# Fitting a minibinder to a hemerythrin-like protein

A histidine on a helix marks one end of this binding site, which runs past a small nonpolar patch to a rim of arginines. The target was a hemerythrin-like domain-containing protein from Actinomycetota, possibly a single domain of it.

Target sequence: MKRSAALASLSRDHHQALAVAQRLRRATGKTAAGAREAFLTYWSEHGSLHFRLEEEILLPGYAAHGDAHHPVVLAVLGDHVEIRRLADGLAGGGATPSIDALHELGGRLAAHVRLEERELFPIIEAAVPAPELTALAERLERAEDAV

Starting 64-residue minibinder: GKSPKQLYFIAMEALMDGDTELANEISSELIREYRRLKAAGDNPKAVFMAEVYLEVIAEQAADQ

The binder's first helix lay against target His15, while its third crossed target Leu18, Ala19 and Gln22 and reached the arginines. All structures and outcomes here came from computation, not from laboratory measurement. Each trial modified the best design so far, called the parent.

## 1. E33A + F48E

Binder Glu33, in helix 2, had no steady target contact; Phe48, in helix 3, rested against target Arg23 and Arg26. The variant ranked far worse and could not be placed reliably. Losing the ring's packing may have hurt, but neither edit was tested alone.

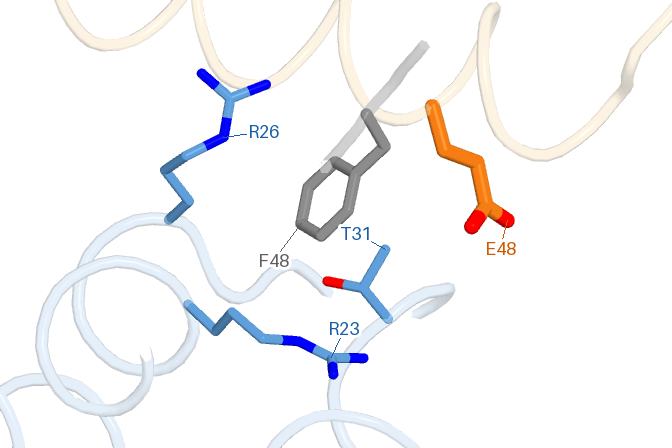
F48E overlaid on the parent's pose, with the old side chain gray, the new one orange, and target Arg23, Arg26 and Thr31 blue. Here and below, any dashes link polar atoms that lie close in one sampled model; the discussion ignores those that don't recur across predictions.

## 2. S27L + F48E

Binder Phe48, against target Arg23 and Arg26, now changed alongside Ser27, a helix 2 residue outside the interface. Predicted binding was much weaker, with no dependable pose. Suspicion fell on the shared F48E, at least in this parent.

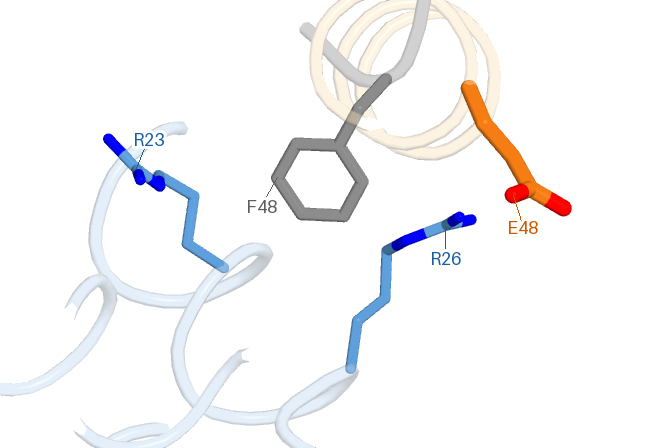
F48E overlaid on the parent's pose, beside target Arg23 and Arg26.

## 3. M16F + E59D

Binder Met16, in helix 1, touched target Arg3 and Ser11; Glu59, in helix 3, formed salt bridges with target Arg25 and Arg114. The pair was predicted to be highly damaging. Placement became uncertain, perhaps because the rigid ring fitted poorly or the shorter acid lacked reach.

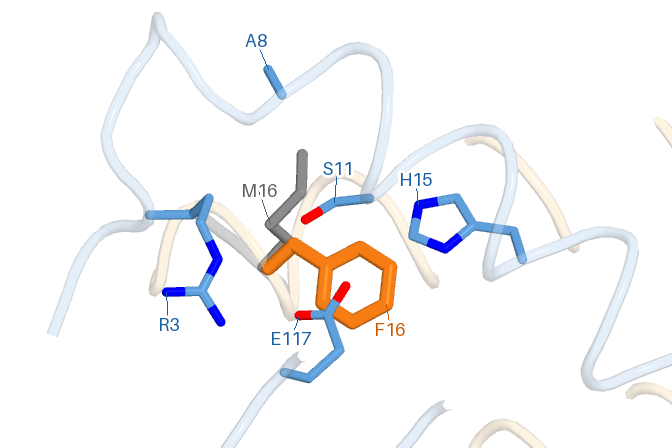
M16F overlaid on the parent's pose, near target Arg3, Ser11 and His15.

## 4. M49Y + Y53V

In binder helix 3, Met49 lay against target Arg23 and Tyr53 against target Ala19. This design ranked far below the parent. No convincing complex emerged; adding bulk at one position while removing it a turn away may have spoiled the fit.

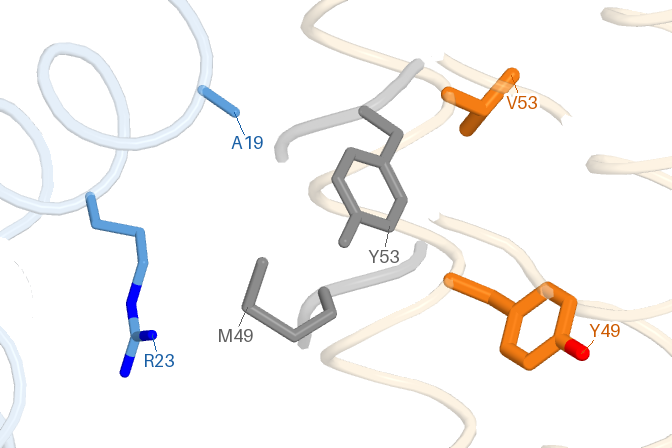
M49Y + Y53V overlaid on the parent's pose, with target Ala19 and Arg23.

## 5. Y8M + Y53W

Binder Tyr8, in helix 1, hydrogen-bonded to the target's His15 backbone and covered His15 and Ala19; binder Tyr53 also met that alanine. The edits were predicted to impair binding severely, and the pose was unresolved. Methionine lacks tyrosine's hydroxyl, and tryptophan may have crowded the patch.

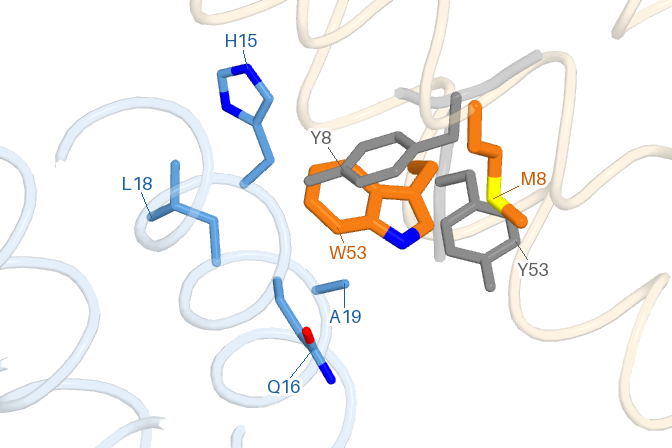
Y8M + Y53W overlaid on the parent's pose, around target His15 and Ala19.

## 6. S27L + K45E

Neither binder Ser27 nor Lys45, in helix 3, contacted the target consistently. Predicted binding was much stronger, and this design became the parent. The pose shifted, but neither new residue gained a steady partner, so direct contacts did not explain the result. Plausibly, glutamate relieved repulsion from the target's arginines, or leucine stabilized its own helix.

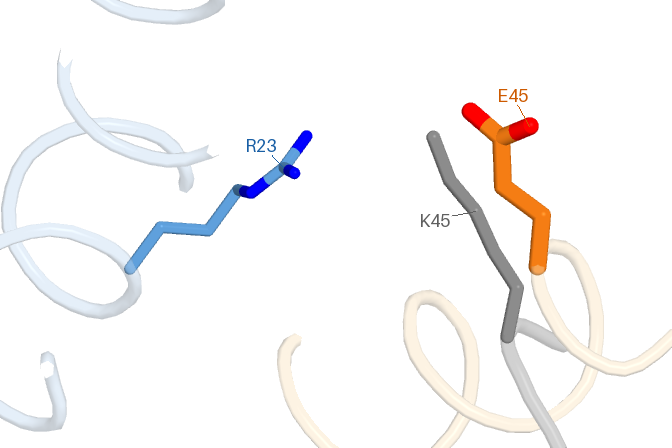
K45E shown with target Arg23.

## 7. Y8H + E55S

Binder Tyr8 still engaged target His15 and Ala19, while Glu55, in helix 3, hydrogen-bonded to target Gln22 and paired with target Arg26. The combination was predicted to be strongly deleterious and gave no trustworthy pose. Histidine may have been too short to reproduce tyrosine's backbone hydrogen bond, and serine removed a charge.

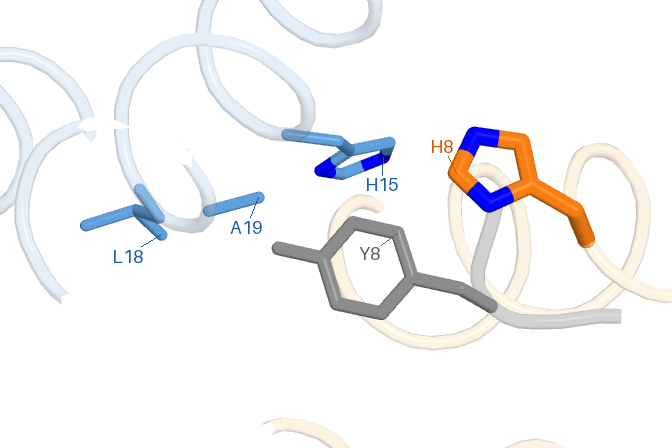
Y8H overlaid on the parent's pose, near target His15, Leu18 and Ala19.

## 8. A23F + F48E

Binder Ala23, in helix 2, had no regular target partner, and Phe48 leaned on target Arg23. The edits were predicted to improve binding, and both were carried forward.

Binder Glu48 formed a salt bridge with target Arg23, while binder Phe23 stayed off the interface. Binder Glu13 also gained a hydrogen bond to target His15, and Met16 a contact with target Ser11. F48E had appeared in two much poorer designs, so its effect probably depended on the shifted pose or its companion edits.

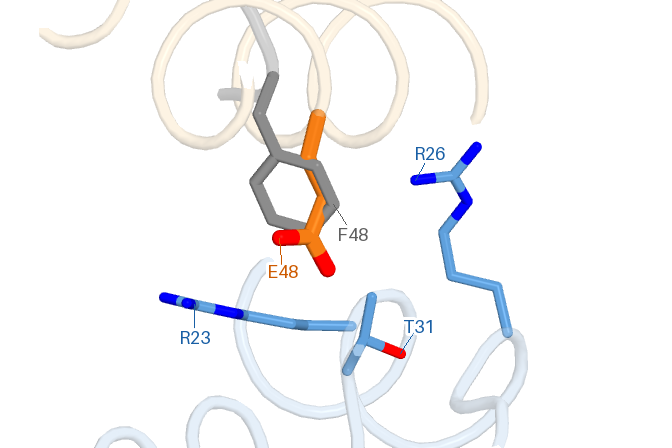
F48E beside target Arg23, Arg26 and Thr31.

## 9. Y8A + E59Y

Binder Tyr8 sat on target His15 and Ala19, and Glu59 bridged target Arg25 and Arg114. The result ranked far worse. Binder Ala8 made no steady contact, Tyr59 only grazed those arginines, and Glu13 and Glu48 lost their links to target His15 and Arg23, respectively. Both ends of the interface had apparently loosened.

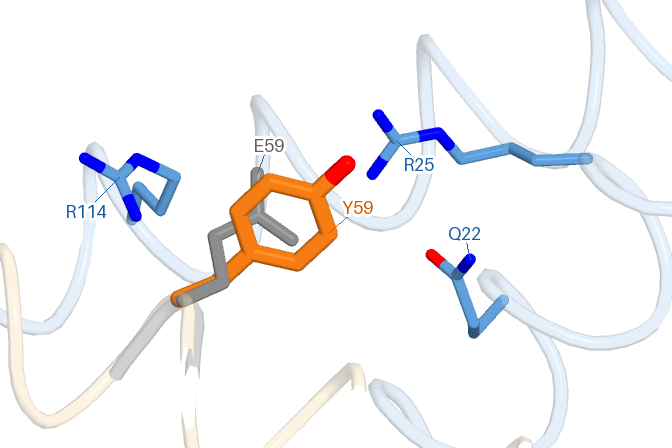
E59Y with target Gln22, Arg25 and Arg114.

## 10. E51N + Q60H

In binder helix 3, Glu51 paired with target Arg26, whereas Gln60 only brushed target Leu18 and Arg114. Predicted binding weakened sharply, leaving no reliable pose. Losing the salt bridge seemed the likelier cause, although a poorly fitting histidine remained possible.

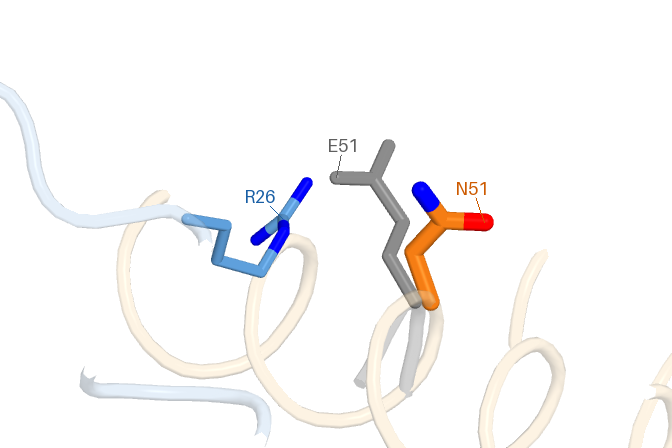
E51N overlaid on the parent's pose, beside target Arg26.

## 11. E55Q + V56Y

Binder Glu55 engaged target Gln22 and Arg26, and neighbouring Val56 nestled against target Leu18 and Gln22. These edits were predicted to be very damaging. The binder found no settled placement, possibly because tyrosine overfilled the space that valine had occupied.

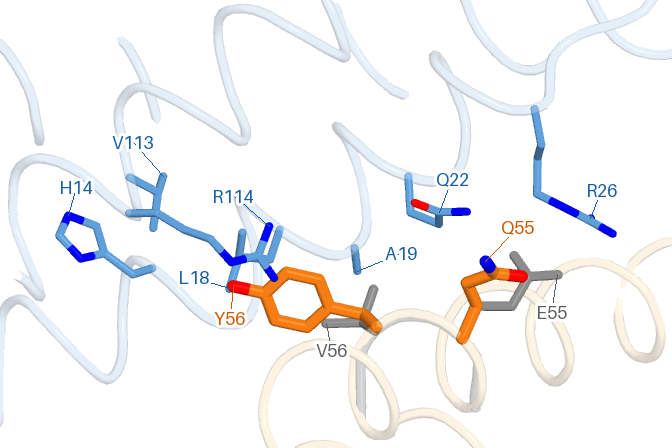
E55Q + V56Y overlaid on the parent's pose, among target Leu18, Gln22 and Arg26.

## 12. F9M + E48W

Binder Phe9, in helix 1, touched target His15 and Gln16; Glu48 paired with target Arg23. The variant ranked worse. Binder Met9 kept the same partners, and Trp48 spread across target Arg23, Arg26 and Thr31. That packing seemingly did not repay the lost salt bridge and binder Glu13's lost hydrogen bond to target His15.

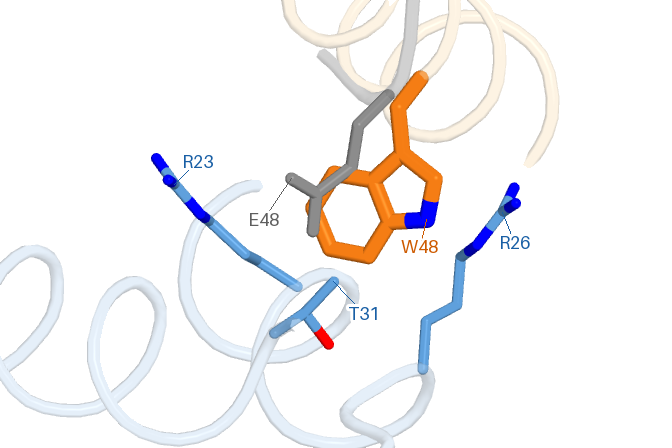
E48W with target Arg23, Arg26 and Thr31.

## 13. K5Q + I31L

Binder Lys5, in helix 1, skimmed target Gln16, and Ile31, in helix 2, lay outside the interface. The pair was predicted to be neutral and was not kept. Neither replacement made steady target contact, consistent with peripheral roles.

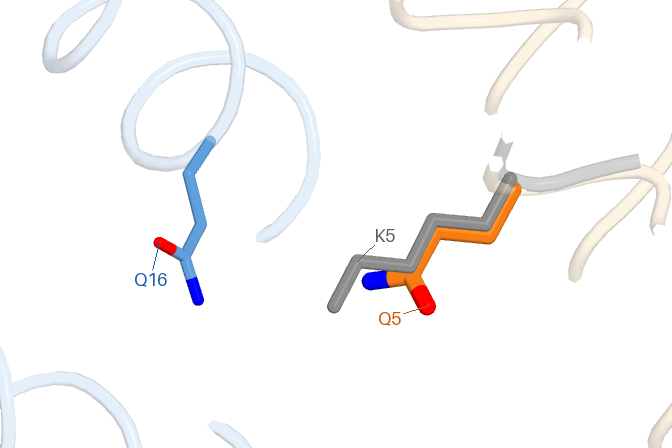
K5Q near target Gln16.

## 14. M12V + E48D

Binder Met12, in helix 1, rested on target His15, and Glu48 reached target Arg23. Predicted binding was weaker. Binder Val12 still touched the histidine, but Asp48 switched to target Arg26, and binder Glu13 and Met16 lost target His15 and Ser11, respectively. Side-chain length may therefore have mattered even with charge preserved.

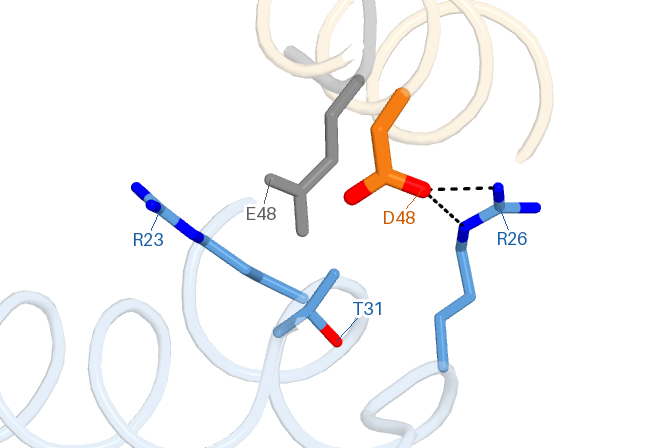
E48D beside target Arg23, Arg26 and Thr31.

## 15. E48K + E59D

Binder Glu48 formed a salt bridge with target Arg23, as Glu59 did with target Arg25 and Arg114. The design ranked far worse. It adopted a different pose, with binder Lys48 hydrogen-bonded to the backbone of target Ala63 and Asp59 scarcely reaching target Leu74. Charge repulsion and a shortened acid plausibly disfavored the original site.

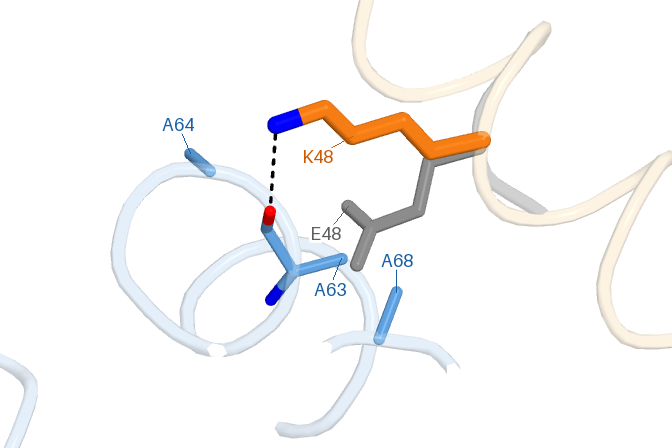
E48K near target Ala63, Ala64 and Ala68, with the parent overlaid on the new pose.

## 16. E13W + V52S

Binder Glu13 touched target Arg12 and hydrogen-bonded to target His15; Val52, in helix 3, sat among target Ala19, Gln22, Arg23 and Arg26. The edits were predicted to impair binding. Binder Trp13 lay over target Ala8, Ser11 and His15, while Ser52 hydrogen-bonded to the target's Arg23 backbone but left Ala19 and Arg26. Reduced nonpolar packing there, and the loss of binder Glu48's salt bridge, may have outweighed the gains.

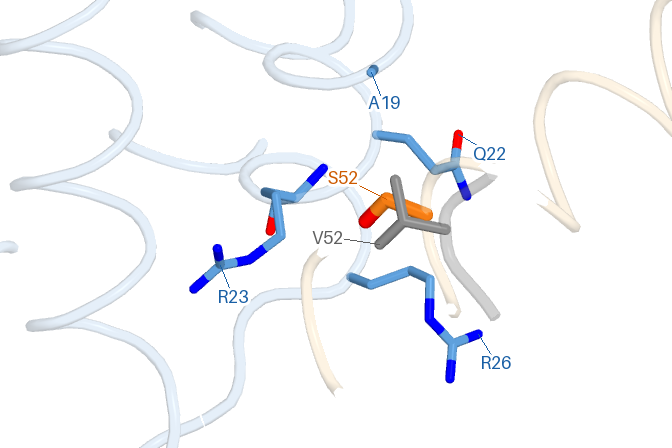
V52S among target Ala19, Gln22, Arg23 and Arg26.

## 17. M12L + E55S

Binder Met12 contacted target His15, and Glu55 held target Gln22 and Arg26. The pair was predicted to be tolerated, ranking about level, so the parent stayed. Binder Leu12 preserved the histidine contact and Ser55 the glutamine hydrogen bond, while Glu59 traded its bridge to target Arg114 for a hydrogen bond to target Gln22. The charge at position 55 thus looked dispensable here, pointing toward Y8H as the problem in trial 7.

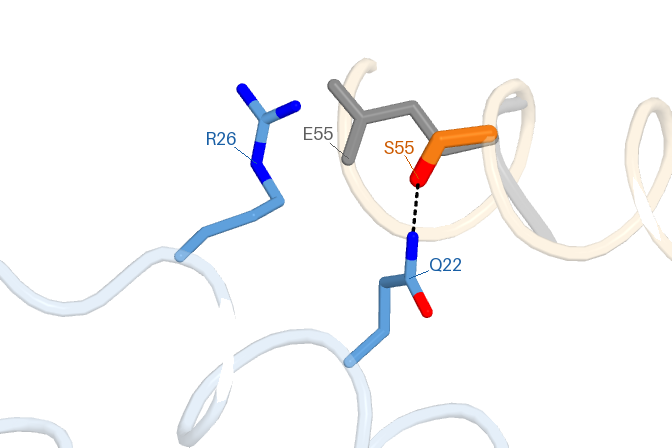
E55S with target Gln22 and Arg26.

## 18. E55Q + V56L

Binder Glu55 met target Gln22 and Arg26, with Val56 against target Leu18 and Gln22. Predicted binding was far weaker. Binder Gln55 hydrogen-bonded to the same partners, and Leu56 added target Ala19, but binder Val52 lost that alanine and Glu48 moved from target Arg23 to Arg26. Since trial 17 had tolerated an uncharged position 55, the larger leucine was the likelier cause.

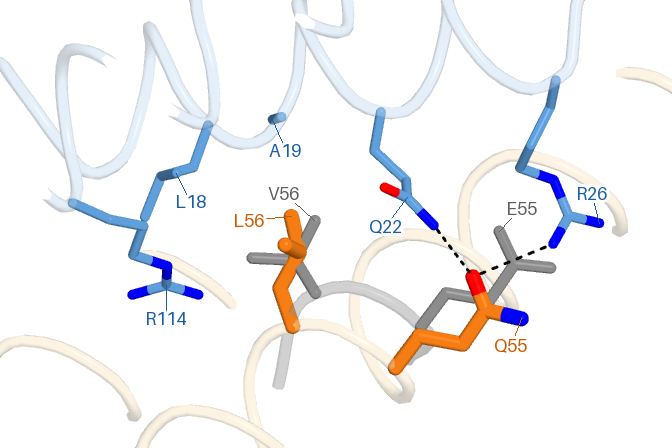
E55Q + V56L among target Leu18, Ala19, Gln22 and Arg26.

## 19. Y8N + F9N

Binder Tyr8 and Phe9 together covered target His15, Gln16 and Ala19. Replacing them was predicted to be severely deleterious. Binder Asn8 had no lasting contact, Asn9 hardly reached target His15, and Glu13 let go of it. Small polar side chains apparently could not replace the aromatic surface.

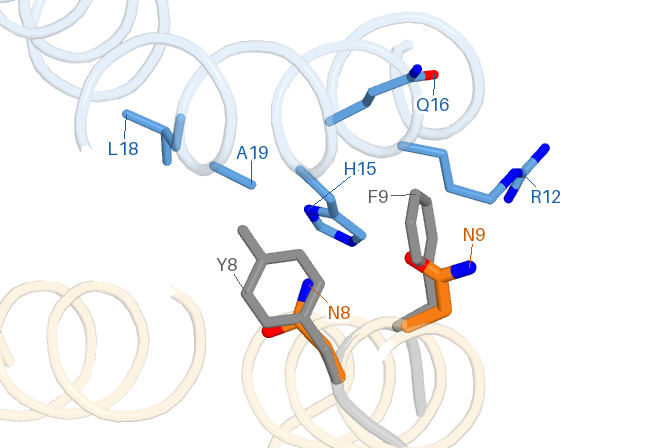
Y8N + F9N around target His15, Gln16 and Ala19.

## What the target wants from a binder

The best design came from trial 8, carried A23F + S27L + K45E + F48E, and ranked far better than the start. In its confidently predicted interface, binder Glu45 joined Glu48 in pairing with target Arg23.

Final sequence: GKSPKQLYFIAMEALMDGDTELFNEILSELIREYRRLKAAGDNPEAVEMAEVYLEVIAEQAADQ

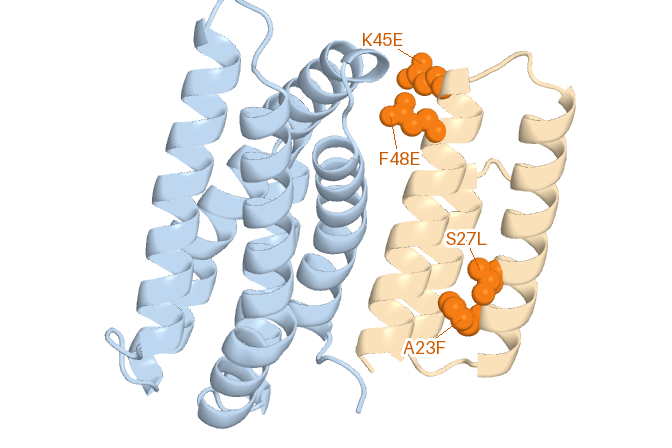
The final complex, with the target pale blue, the binder pale orange, and side chains that differ from the start as orange spheres.

The predictions favored a nonpolar cover for target His15: tyrosine at binder position 8, with its backbone hydrogen bond, phenylalanine at 9, and methionine or leucine at 12, supported by a hydrogen bond from Glu13. Compact valines at binder positions 52 and 56 suited the patch around target Leu18, Ala19 and Gln22.

Along the arginine rim, the predictions favored glutamates at binder positions 45, 48, 51 and 59, alongside the unedited Asp63, while position 55 could manage with a small hydrogen-bonding residue. Because edits came in pairs, these individual preferences remain inferences. The changes to avoid appeared to be replacing binder Tyr8, enlarging Val56, disturbing Tyr53, and shortening or reversing the charge of the acids at 48 and 59.